# Designing a nanobody against Motilimonas acylphosphatase

An exposed beta sheet poses an awkward chemical problem. Its hydrophobic side chains can sit right beside charged ones, so a binder that covers the former risks stripping water from the latter. This site on Motilimonas acylphosphatase, made of strands and an adjoining acidic loop, presented just such a mixture. All structures and outcomes here were computed, and none came from an assay.

The target sequence: MAHIGVEVLVSGVVQGVGFRFFTTREAEKLEITGHVSNLADGDVRVEAYGDPANIKTLLAWLEHGPNSAKVAHLVAKEIPFKQVHAFTVE

The starting nanobody: QVQLVESGGGLVQAGGSLRLSCAASGFTYKVVKMYWYRQAPGKEREWVAAIASKDGYTRYADSVKGRFTISRDNAKNTVYLQMNSLKPEDTAVYYCNVYSFKSFSDGDKYWGQGTQVTVSA

Predicted complex (target, then binder):
């Protein structure tokens, strides 16, 4: 299958709870590249590229996050694949 | 093209109220969140409030919680900020902004002229 991209906004108690660290760990397990960042309004933004099945697995994990987080809201949109080498925190 | 037009600012005494409006137009992608920011003289622009377009989920900076209410008219692509119990420290130019998903304009910073709010003691 061709790789895809996804852009995700995650809302709730999601900053200051290790969300970015654990997202990086999950993405690396799934061979997903891209990045995760904190936004000024308290959201977390994820840009992810990889195999569609692995992207689906990452999205399912993001709906709950780490135990310390409380995800209240998630929106996602498929975006074109972009070749990047790693999954990073920005 | 993309346009953001803020209105509703003015001069008001401490304890008073104002309602700001922002009309957003020219976006070819779905707007998923709308925001209010403000910038006081000599300070950096700071986030004030956000609202999600789909379900109306709202979030506020600690400094305005309980006093300000963000709302949206999805049919008009218009966002509002009801400001109550105003304080002199709320004095700033207020700007709206939006987030839309896109493949090539991620991180775009479209700013309007803003609307001045001045709160006298």
């Amino acid at each position: 299958m061709a790789h895809i991209g996804v852009e995700v906004l995650v809302s709730g108690v999601v900053q200051g709870v290790g969300f970015r660290f654990f997202t990086t760990r999950e993405a690396e397990k799934l061979e997903i590249t891209g990045h995760v960042s904190n936004l000024a309004d308290g959201d977390v933004r994820v840009e992810a590229y990889g195999d569609p099945a692995n992207i689906k697995t990452l999205l399912a994990w993001l709906e709950h996050g780490p135990n310390s987080a409380k995800v209240a809201h998630l929106v996602a949109k498929e975006i074109p694949f972009k070749q990047v080498h790693a999954f990073t925190v920005e | 093209q993309v346009q953001l037009v803020e209105s509703g600012g003015g001069l008001v005494q401490a304890g008073g109220s104002l309602r700001l409006s922002c009309a957003a137009s020219g976006f070819t992608y779905k707007v998923v969140k709308m925001y209010w920011y403000r910038q006081a003289p000599g300070k950096e622009r700071e986030w004030v409030a956000a609202i999600a377009s789909k379900d109306g989920y709202t979030r506020y900076a600690d400094s305005v919680k309980g006093r300000f209410t963000i709302s949206r008219d999805n049919a008009k692509n218009t966002v509002y900020l009801q400001m109550n119990s105003l304080k002199p420290e709320d004095t700033a130019v207020y700007y709206c902004n939006v987030y839309s998903f896109k493949s090539f304009s991620d991180g775009d910073k479209y700013w309007g002229q803003g609307t001045q709010v001045t709160v006298s003691a």

Each mutant was made from the current lead, the best design up to that point, and compared with it. Numbering is sequential along each chain rather than by an antibody scheme. Residues belong to the binder unless marked as the target's, and CDR1, CDR2 and CDR3 are its variable loops.

Mutant 1. V32F and A50N enlarged two small residues: V32 in CDR1 had grazed target L9, and A50 in CDR2 had grazed target D41. With both introduced, predicted affinity fell sharply. No reliable bound structure emerged. Crowding was a possible cause, but neither edit could be singled out.

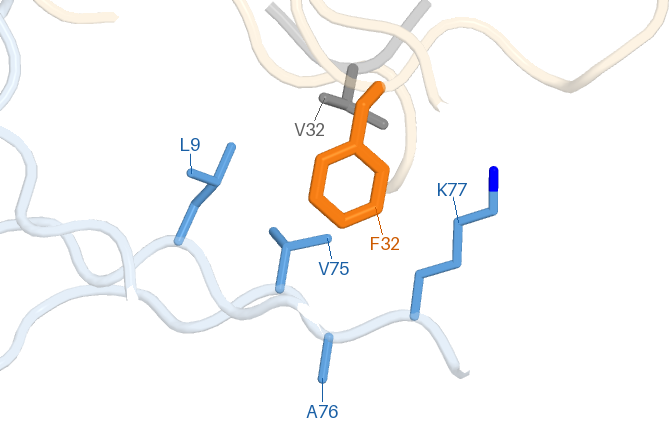
V32F beside target L9, V75, A76 and K77, with the old side chain gray, the new one orange and target residues blue. Here and below, any dashes link polar atoms that lie close in one sampled model; the text goes by what most predictions agree on, which may be fewer bonds.

Mutant 2. K33N replaced a CDR1 lysine that lay against target L9 and formed salt bridges with target D41 and D43. This variant was predicted to be a much weaker binder than the current lead, and its placement was uncertain. Short, neutral asparagine presumably lacked the reach and charge to serve both acids.

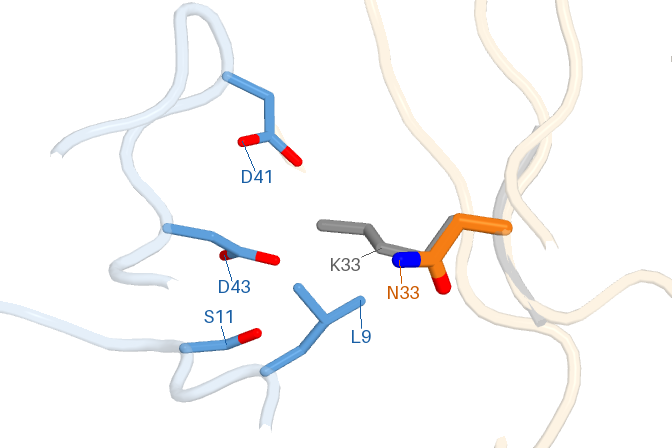
K33N overlaid on the earlier design's pose, with target L9, S11, D41 and D43.

Mutant 3. Y29G removed a CDR1 ring that only brushed target K77. Against the current lead, the contest in predicted binding was a tie. Glycine made no lasting contact, suggesting that the ring had contributed little.

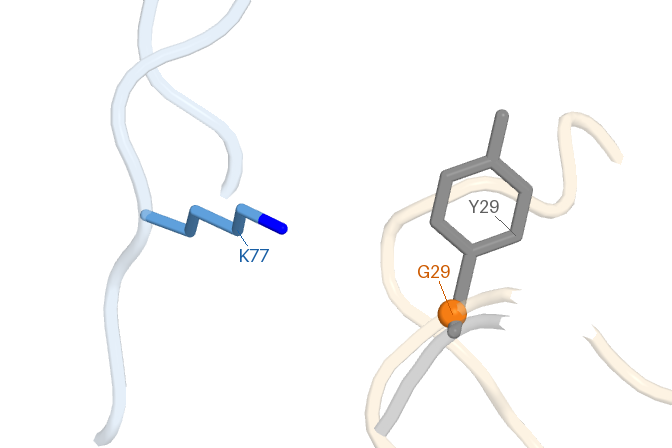
Y29G beside target K77.

Mutant 4. F101K put lysine in place of a CDR3 ring resting on target E7, V75, A76 and K77. Relative to the current lead, it was expected to bind far worse. The model found no convincing complex. A flexible, charged chain was probably a poor cover for this partly nonpolar patch.

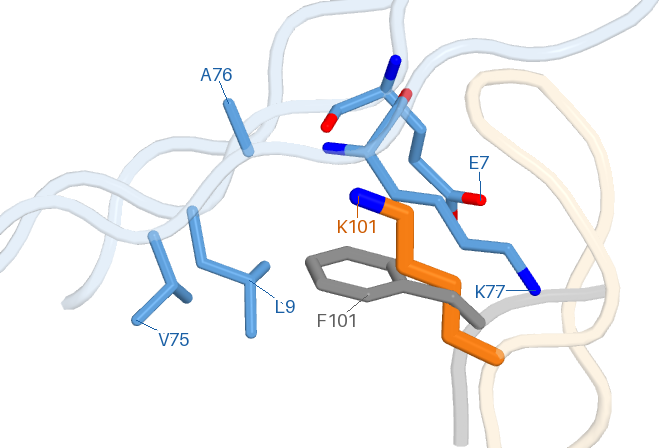
F101K overlaid on the earlier design's pose, with target E7, L9, V75, A76 and K77.

Mutant 5. K33H changed the lysine that touched target L9 and paired with target D41 and D43. With this edit, the binder's predicted rank was far below the current lead's. It had no dependable docking position. Histidine, like asparagine, is shorter than lysine and mostly uncharged, which pointed again to the salt bridges.

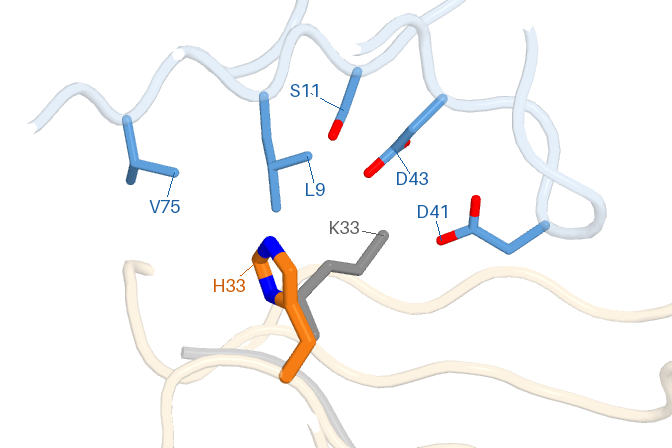
K33H overlaid on the earlier design's pose, with target L9, D41 and D43.

Mutant 6. A52Y and R59Q altered CDR2, where A52 skimmed target H73, and R59 lay against target G42 and hydrogen bonded to the backbones of target G12 and G42. The variant was modelled as a better binder than the current lead, and both edits were carried forward. Y52 covered target L9, H73 and V75 and hydrogen bonded to target S11 and D43, while Q59 bonded to target D43 and the backbone of target D41. Nearby, Y35 gained a hydrogen bond to target D41, and Y57 met target H73. Filling space at position 52 plausibly helped, though the two edits were not separated.

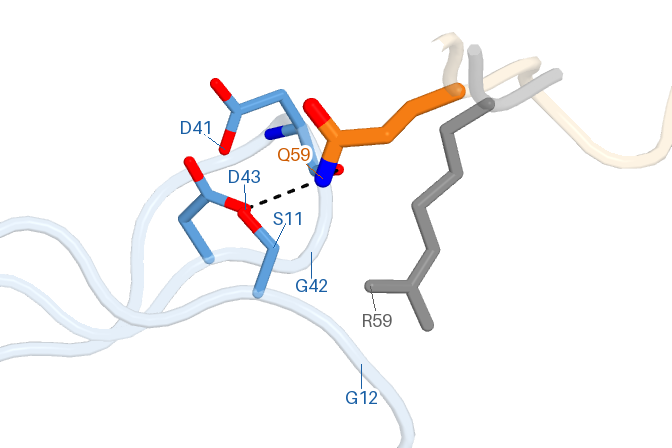
R59Q with target S11, G12, D41, G42 and D43.

Mutant 7. F101Y added a hydroxyl to the ring lying across target E7, V75, A76 and K77. With it introduced, computed affinity fell. Tyrosine kept target E7 and K77 but lost target V75 and A76, perhaps because accommodating the polar hydroxyl shifted the ring.

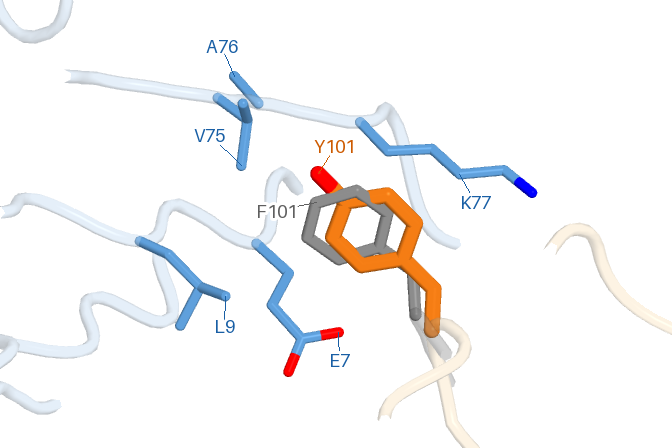
F101Y with target E7, L9, V75, A76 and K77.

Mutant 8. F101W enlarged that same ring, while F104G removed a CDR3 ring with no persistent target contact. This variant was predicted to be a stronger binder than the current lead and replaced it. W101 retained all four of phenylalanine's partners, and G104 lightly touched target E7 and R45. Y99 gained packing against those two residues, while Y35 lost its hydrogen bond to target D41. A broader ring, a freer loop or both could have been responsible.

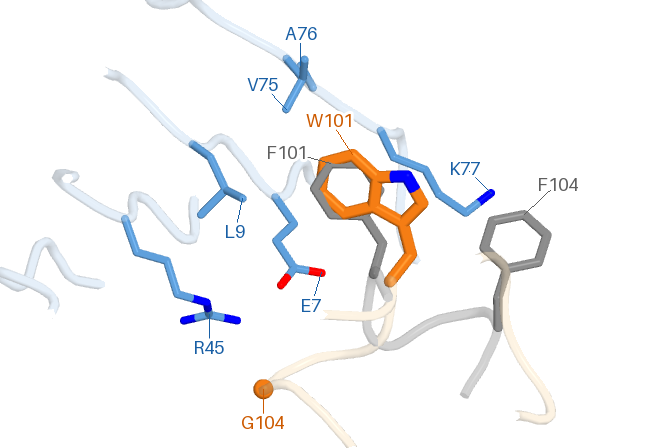
F101W and F104G with target E7, R45, V75, A76 and K77.

Mutant 9. Y99G stripped away a CDR3 side chain that nestled against target E7, L9 and R45 and hydrogen bonded to the two charged ones. In predicted binding, the advantage went heavily to the current lead. G99 held no stable contact, and K102 lost a backbone hydrogen bond to target E7. W101 now reached target L9, apparently too little to replace tyrosine's ring and hydroxyl.

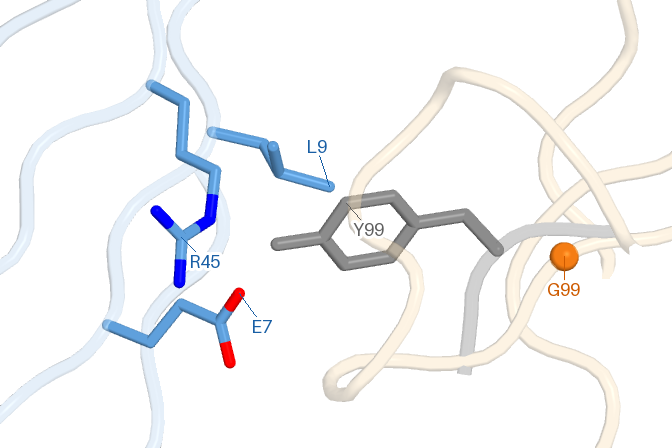
Y99G with target E7, L9 and R45.

Mutant 10. K102P and S103P placed two prolines in CDR3. The K102 backbone had hydrogen bonded to target E7, and S103 had brushed target E7, E47, Y49 and I79. Relative to the current lead, the mutant was expected to bind worse. P102, lacking an amide hydrogen, lost that bond, and P103 only grazed target E7 and R45. Y99 lost packing against target R45. Loop stiffening may have outweighed new hydrogen bonds from Y35 to target D41 and W101 to target E7.

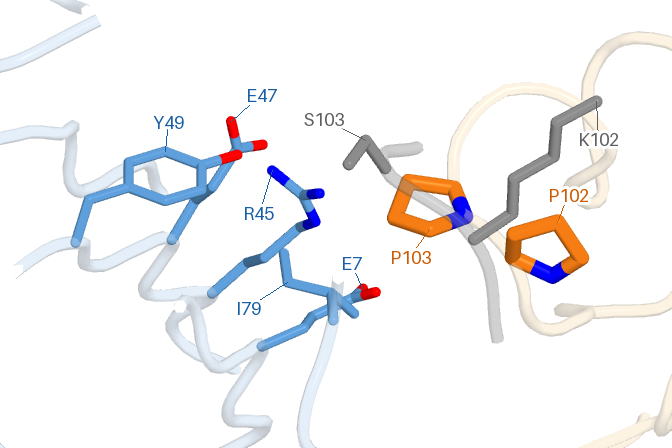
K102P and S103P with target E7, R45, E47, Y49 and I79.

Mutant 11. Y52R exchanged the tyrosine that covered target L9, H73 and V75 and bonded to target S11 and D43. With this edit, the binder was predicted to rank far below the current lead. Arginine still engaged target S11 and H73 and formed a salt bridge with target D43, but left target L9 and V75. D55 also stopped packing against target H73. The charge pair seemingly could not repay the cost of putting a charge in the ring's place.

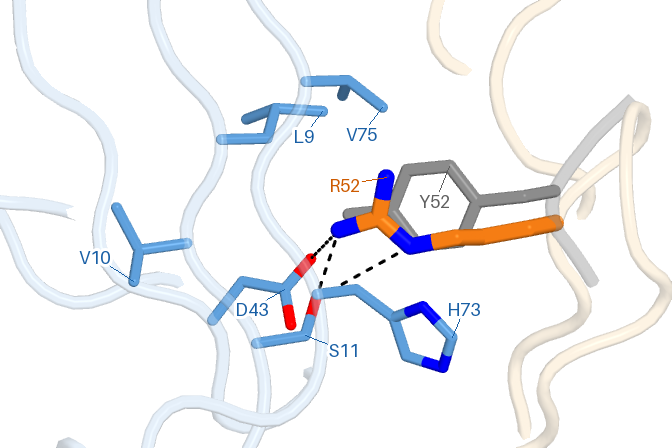
Y52R with target L9, S11, D43, H73 and V75.

Mutant 12. Y52I replaced the same tyrosine, and K102G trimmed the residue whose backbone bonded to target E7. The variant was modelled as about as good a binder as the current lead, and neither edit was kept. I52 touched only target H73, G102 preserved the backbone bond, and Y35 regained its bond to target D41. The thinner contacts at position 52 did not explain a tie, although one edit may have offset the other.

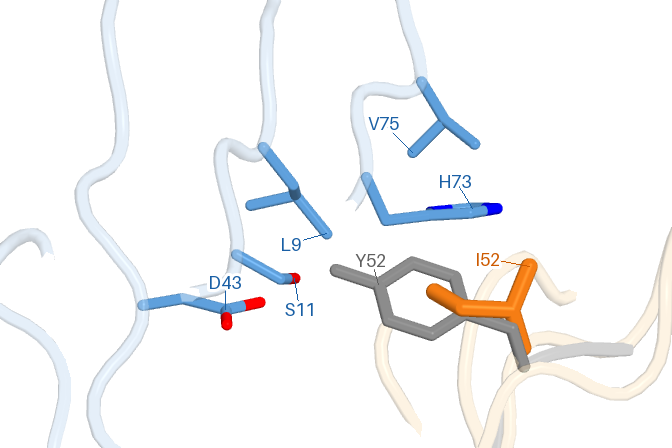
Y52I with target L9, S11, D43, H73 and V75.

Mutant 13. D55S shortened a CDR2 residue that leaned on target H73 and hydrogen bonded to it. With serine introduced, predicted affinity rose, and this mutant became the current lead. S55 kept both interactions, while Y99's packing and K102's backbone bond with target E7 disappeared. Those contacts did not account for the gain; possibly a neutral hydroxyl was cheaper to bury than a carboxylate.

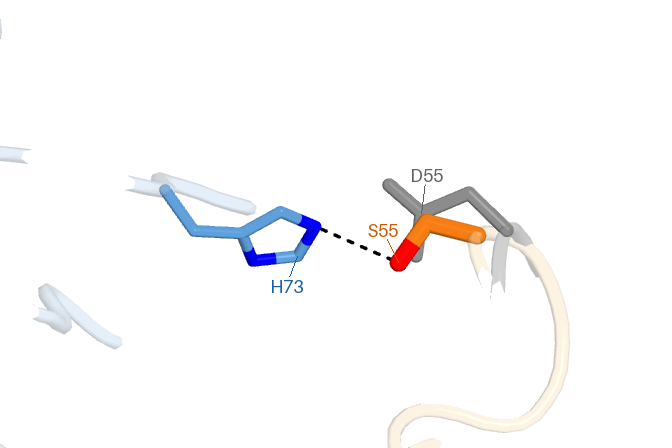
D55S beside target H73.

Mutant 14. A50Q lengthened the alanine skimming target D41, and Y52F removed the hydroxyl bonded to target S11 and D43. This variant was computed to be a much weaker binder than the current lead. F52 kept the ring's packing without its hydrogen bonds, and K33 gained packing against target L9. Q50 pressed against target D41 and bonded to target D43, contacts that Y35 and Q59 respectively lost. The missing hydroxyl, the displacement of neighbors or both may have hurt.

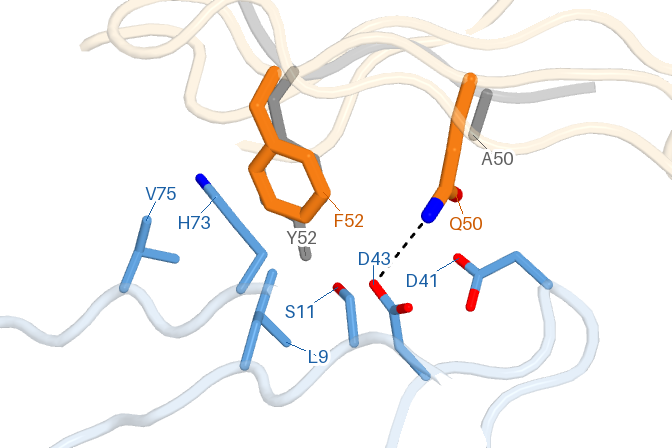
A50Q and Y52F with target L9, S11, D41, D43, H73 and V75.

Mutant 15. K30R swapped one positive residue for another at a CDR1 position with no regular target contact. Predicted binding against the current lead came out about even, and the edit was dropped. R30 just reached target K77 and Y99 regained packing against target E7, neither to any apparent effect.

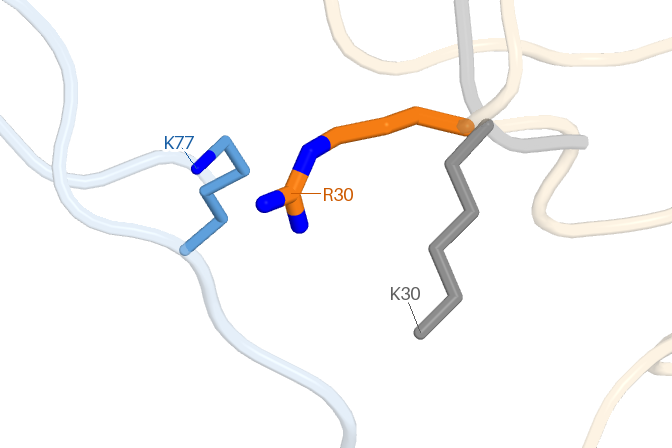
K30R beside target K77.

Mutant 16. Y35D and Y57R put charges in place of two rings, one in CDR1 against target D41 and one in CDR2 across target S11, A72 and H73. Relative to the current lead, the mutant was predicted to bind far worse. No trustworthy complex emerged. Repulsion between D35 and target D41 was one plausible cause, and lost aromatic cover was another.

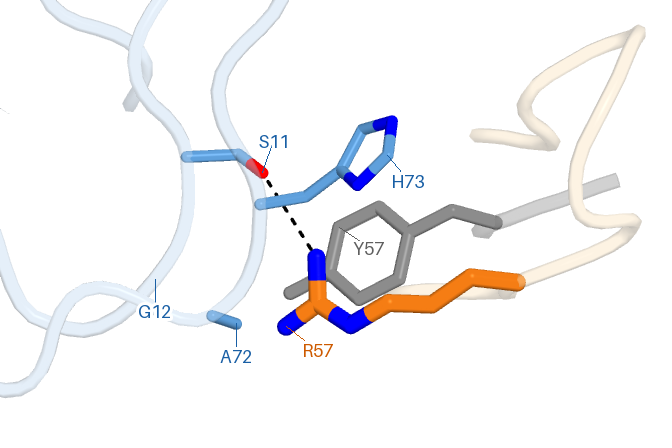
Y57R with target S11, G12, A72 and H73.

Mutant 17. Y52L replaced the tyrosine spanning target L9, S11, D43, H73 and V75, while Q59R reverted the glutamine bonded to target D41 and D43. With these edits, the binder's expected rank was far below the current lead's. L52 touched only target H73, R59 bonded to the backbone of target G12, and A50 settled against target D41. Taking two partners from target D43 at once may have been costly.

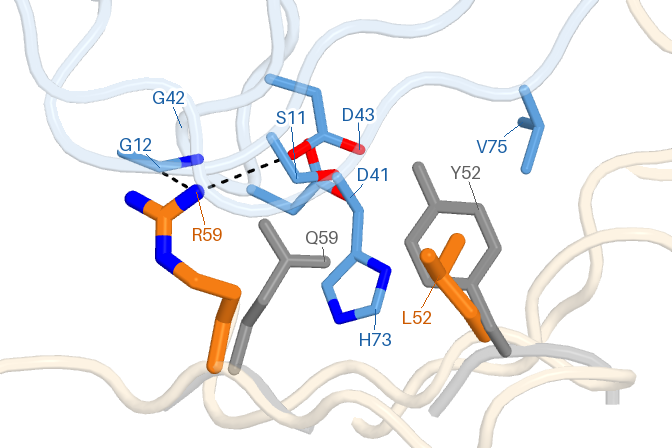
Y52L and Q59R with target S11, G12, D41, D43, H73 and V75.

Mutant 18. S55L put leucine where serine touched and hydrogen bonded to target H73. The variant was modelled as a far worse binder than the current lead. Leucine scarcely met the histidine, although Y99 regained packing against target E7. A bulky side chain unable to hydrogen bond probably did not suit this spot.

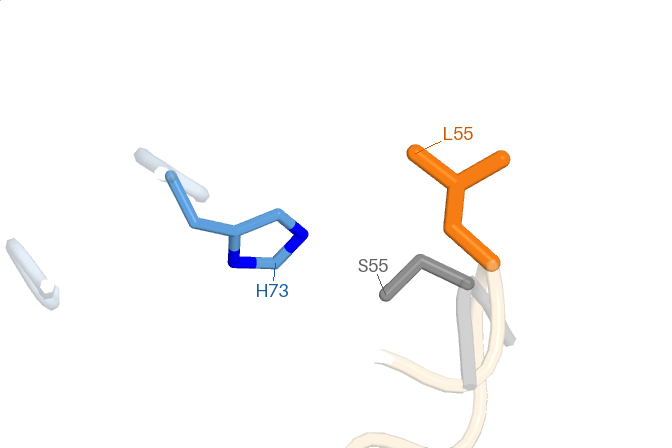
S55L beside target H73.

Mutant 19. K102G removed a CDR3 lysine that no longer had any consistent target contact. In predicted binding, the advantage went to the mutant, which became the current lead. G102 restored the backbone hydrogen bond to target E7, perhaps because glycine let the loop turn more easily. That benefit might also have masked a cost of Y52I in mutant 12.

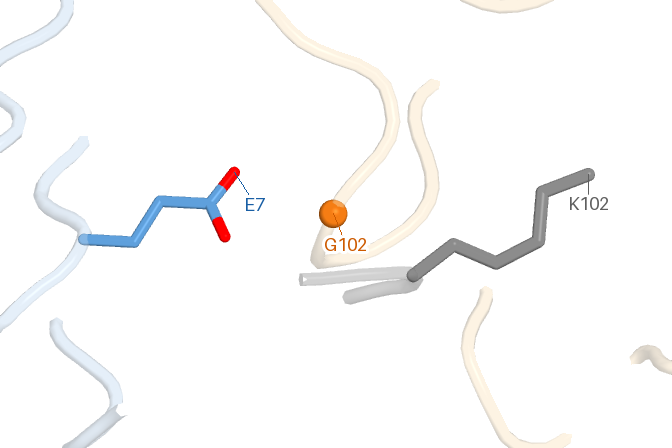
K102G beside target E7.

The best design overall was mutant 19, carrying A52Y, D55S, R59Q, F101W, K102G and F104G. It was predicted to bind far better than the starting nanobody, with a confidently modelled interface.

Its sequence: QVQLVESGGGLVQAGGSLRLSCAASGFTYKVVKMYWYRQAPGKEREWVAAIYSKSGYTQYADSVKGRFTISRDNAKNTVYLQMNSLKPEDTAVYYCNVYSWGSGSDGDKYWGQGTQVTVSA

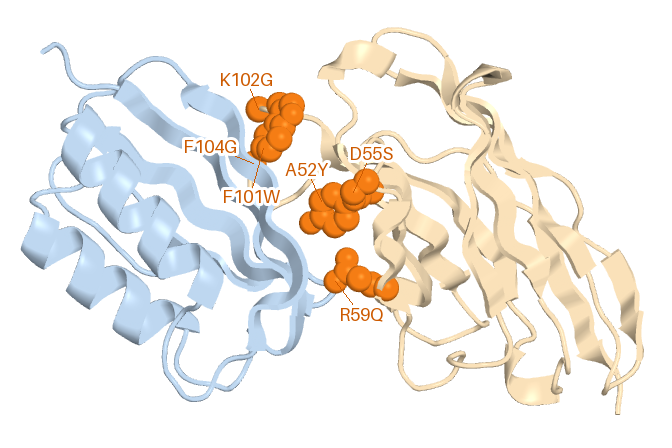
The final complex, with the target pale blue, the binder pale orange and side chains that differ from the start as orange spheres.

Over the sheet, the predictions favored aromatic side chains matched to their surroundings. Tyrosine suited positions 52 and 99, where each ring covered target L9 and found hydrogen bond partners: target S11 and D43 for Y52, and target E7 and R45 for Y99. Position 101 suited tryptophan or phenylalanine, which reached target V75 and A76, while Y57 covered target S11, A72 and H73.

Around the target's acidic D41 and D43, the predictions favored a long, positive lysine at 33, accompanied by hydrogen bonds from Y35 and Q59 and packing from framework W47. They also favored a small, polar serine at 55 facing target H73, and glycine at 102 offering its backbone to target E7. The edits at 29 and 30 made little difference.

The predictions argued against shorter, neutral residues at 33, arginine at 52, leucine at 55, glycine at 99, and lysine or tyrosine at 101. Larger residues at 50, charges at 35 and 57, and prolines at 102 and 103 also looked worth avoiding, though that evidence came only from paired edits.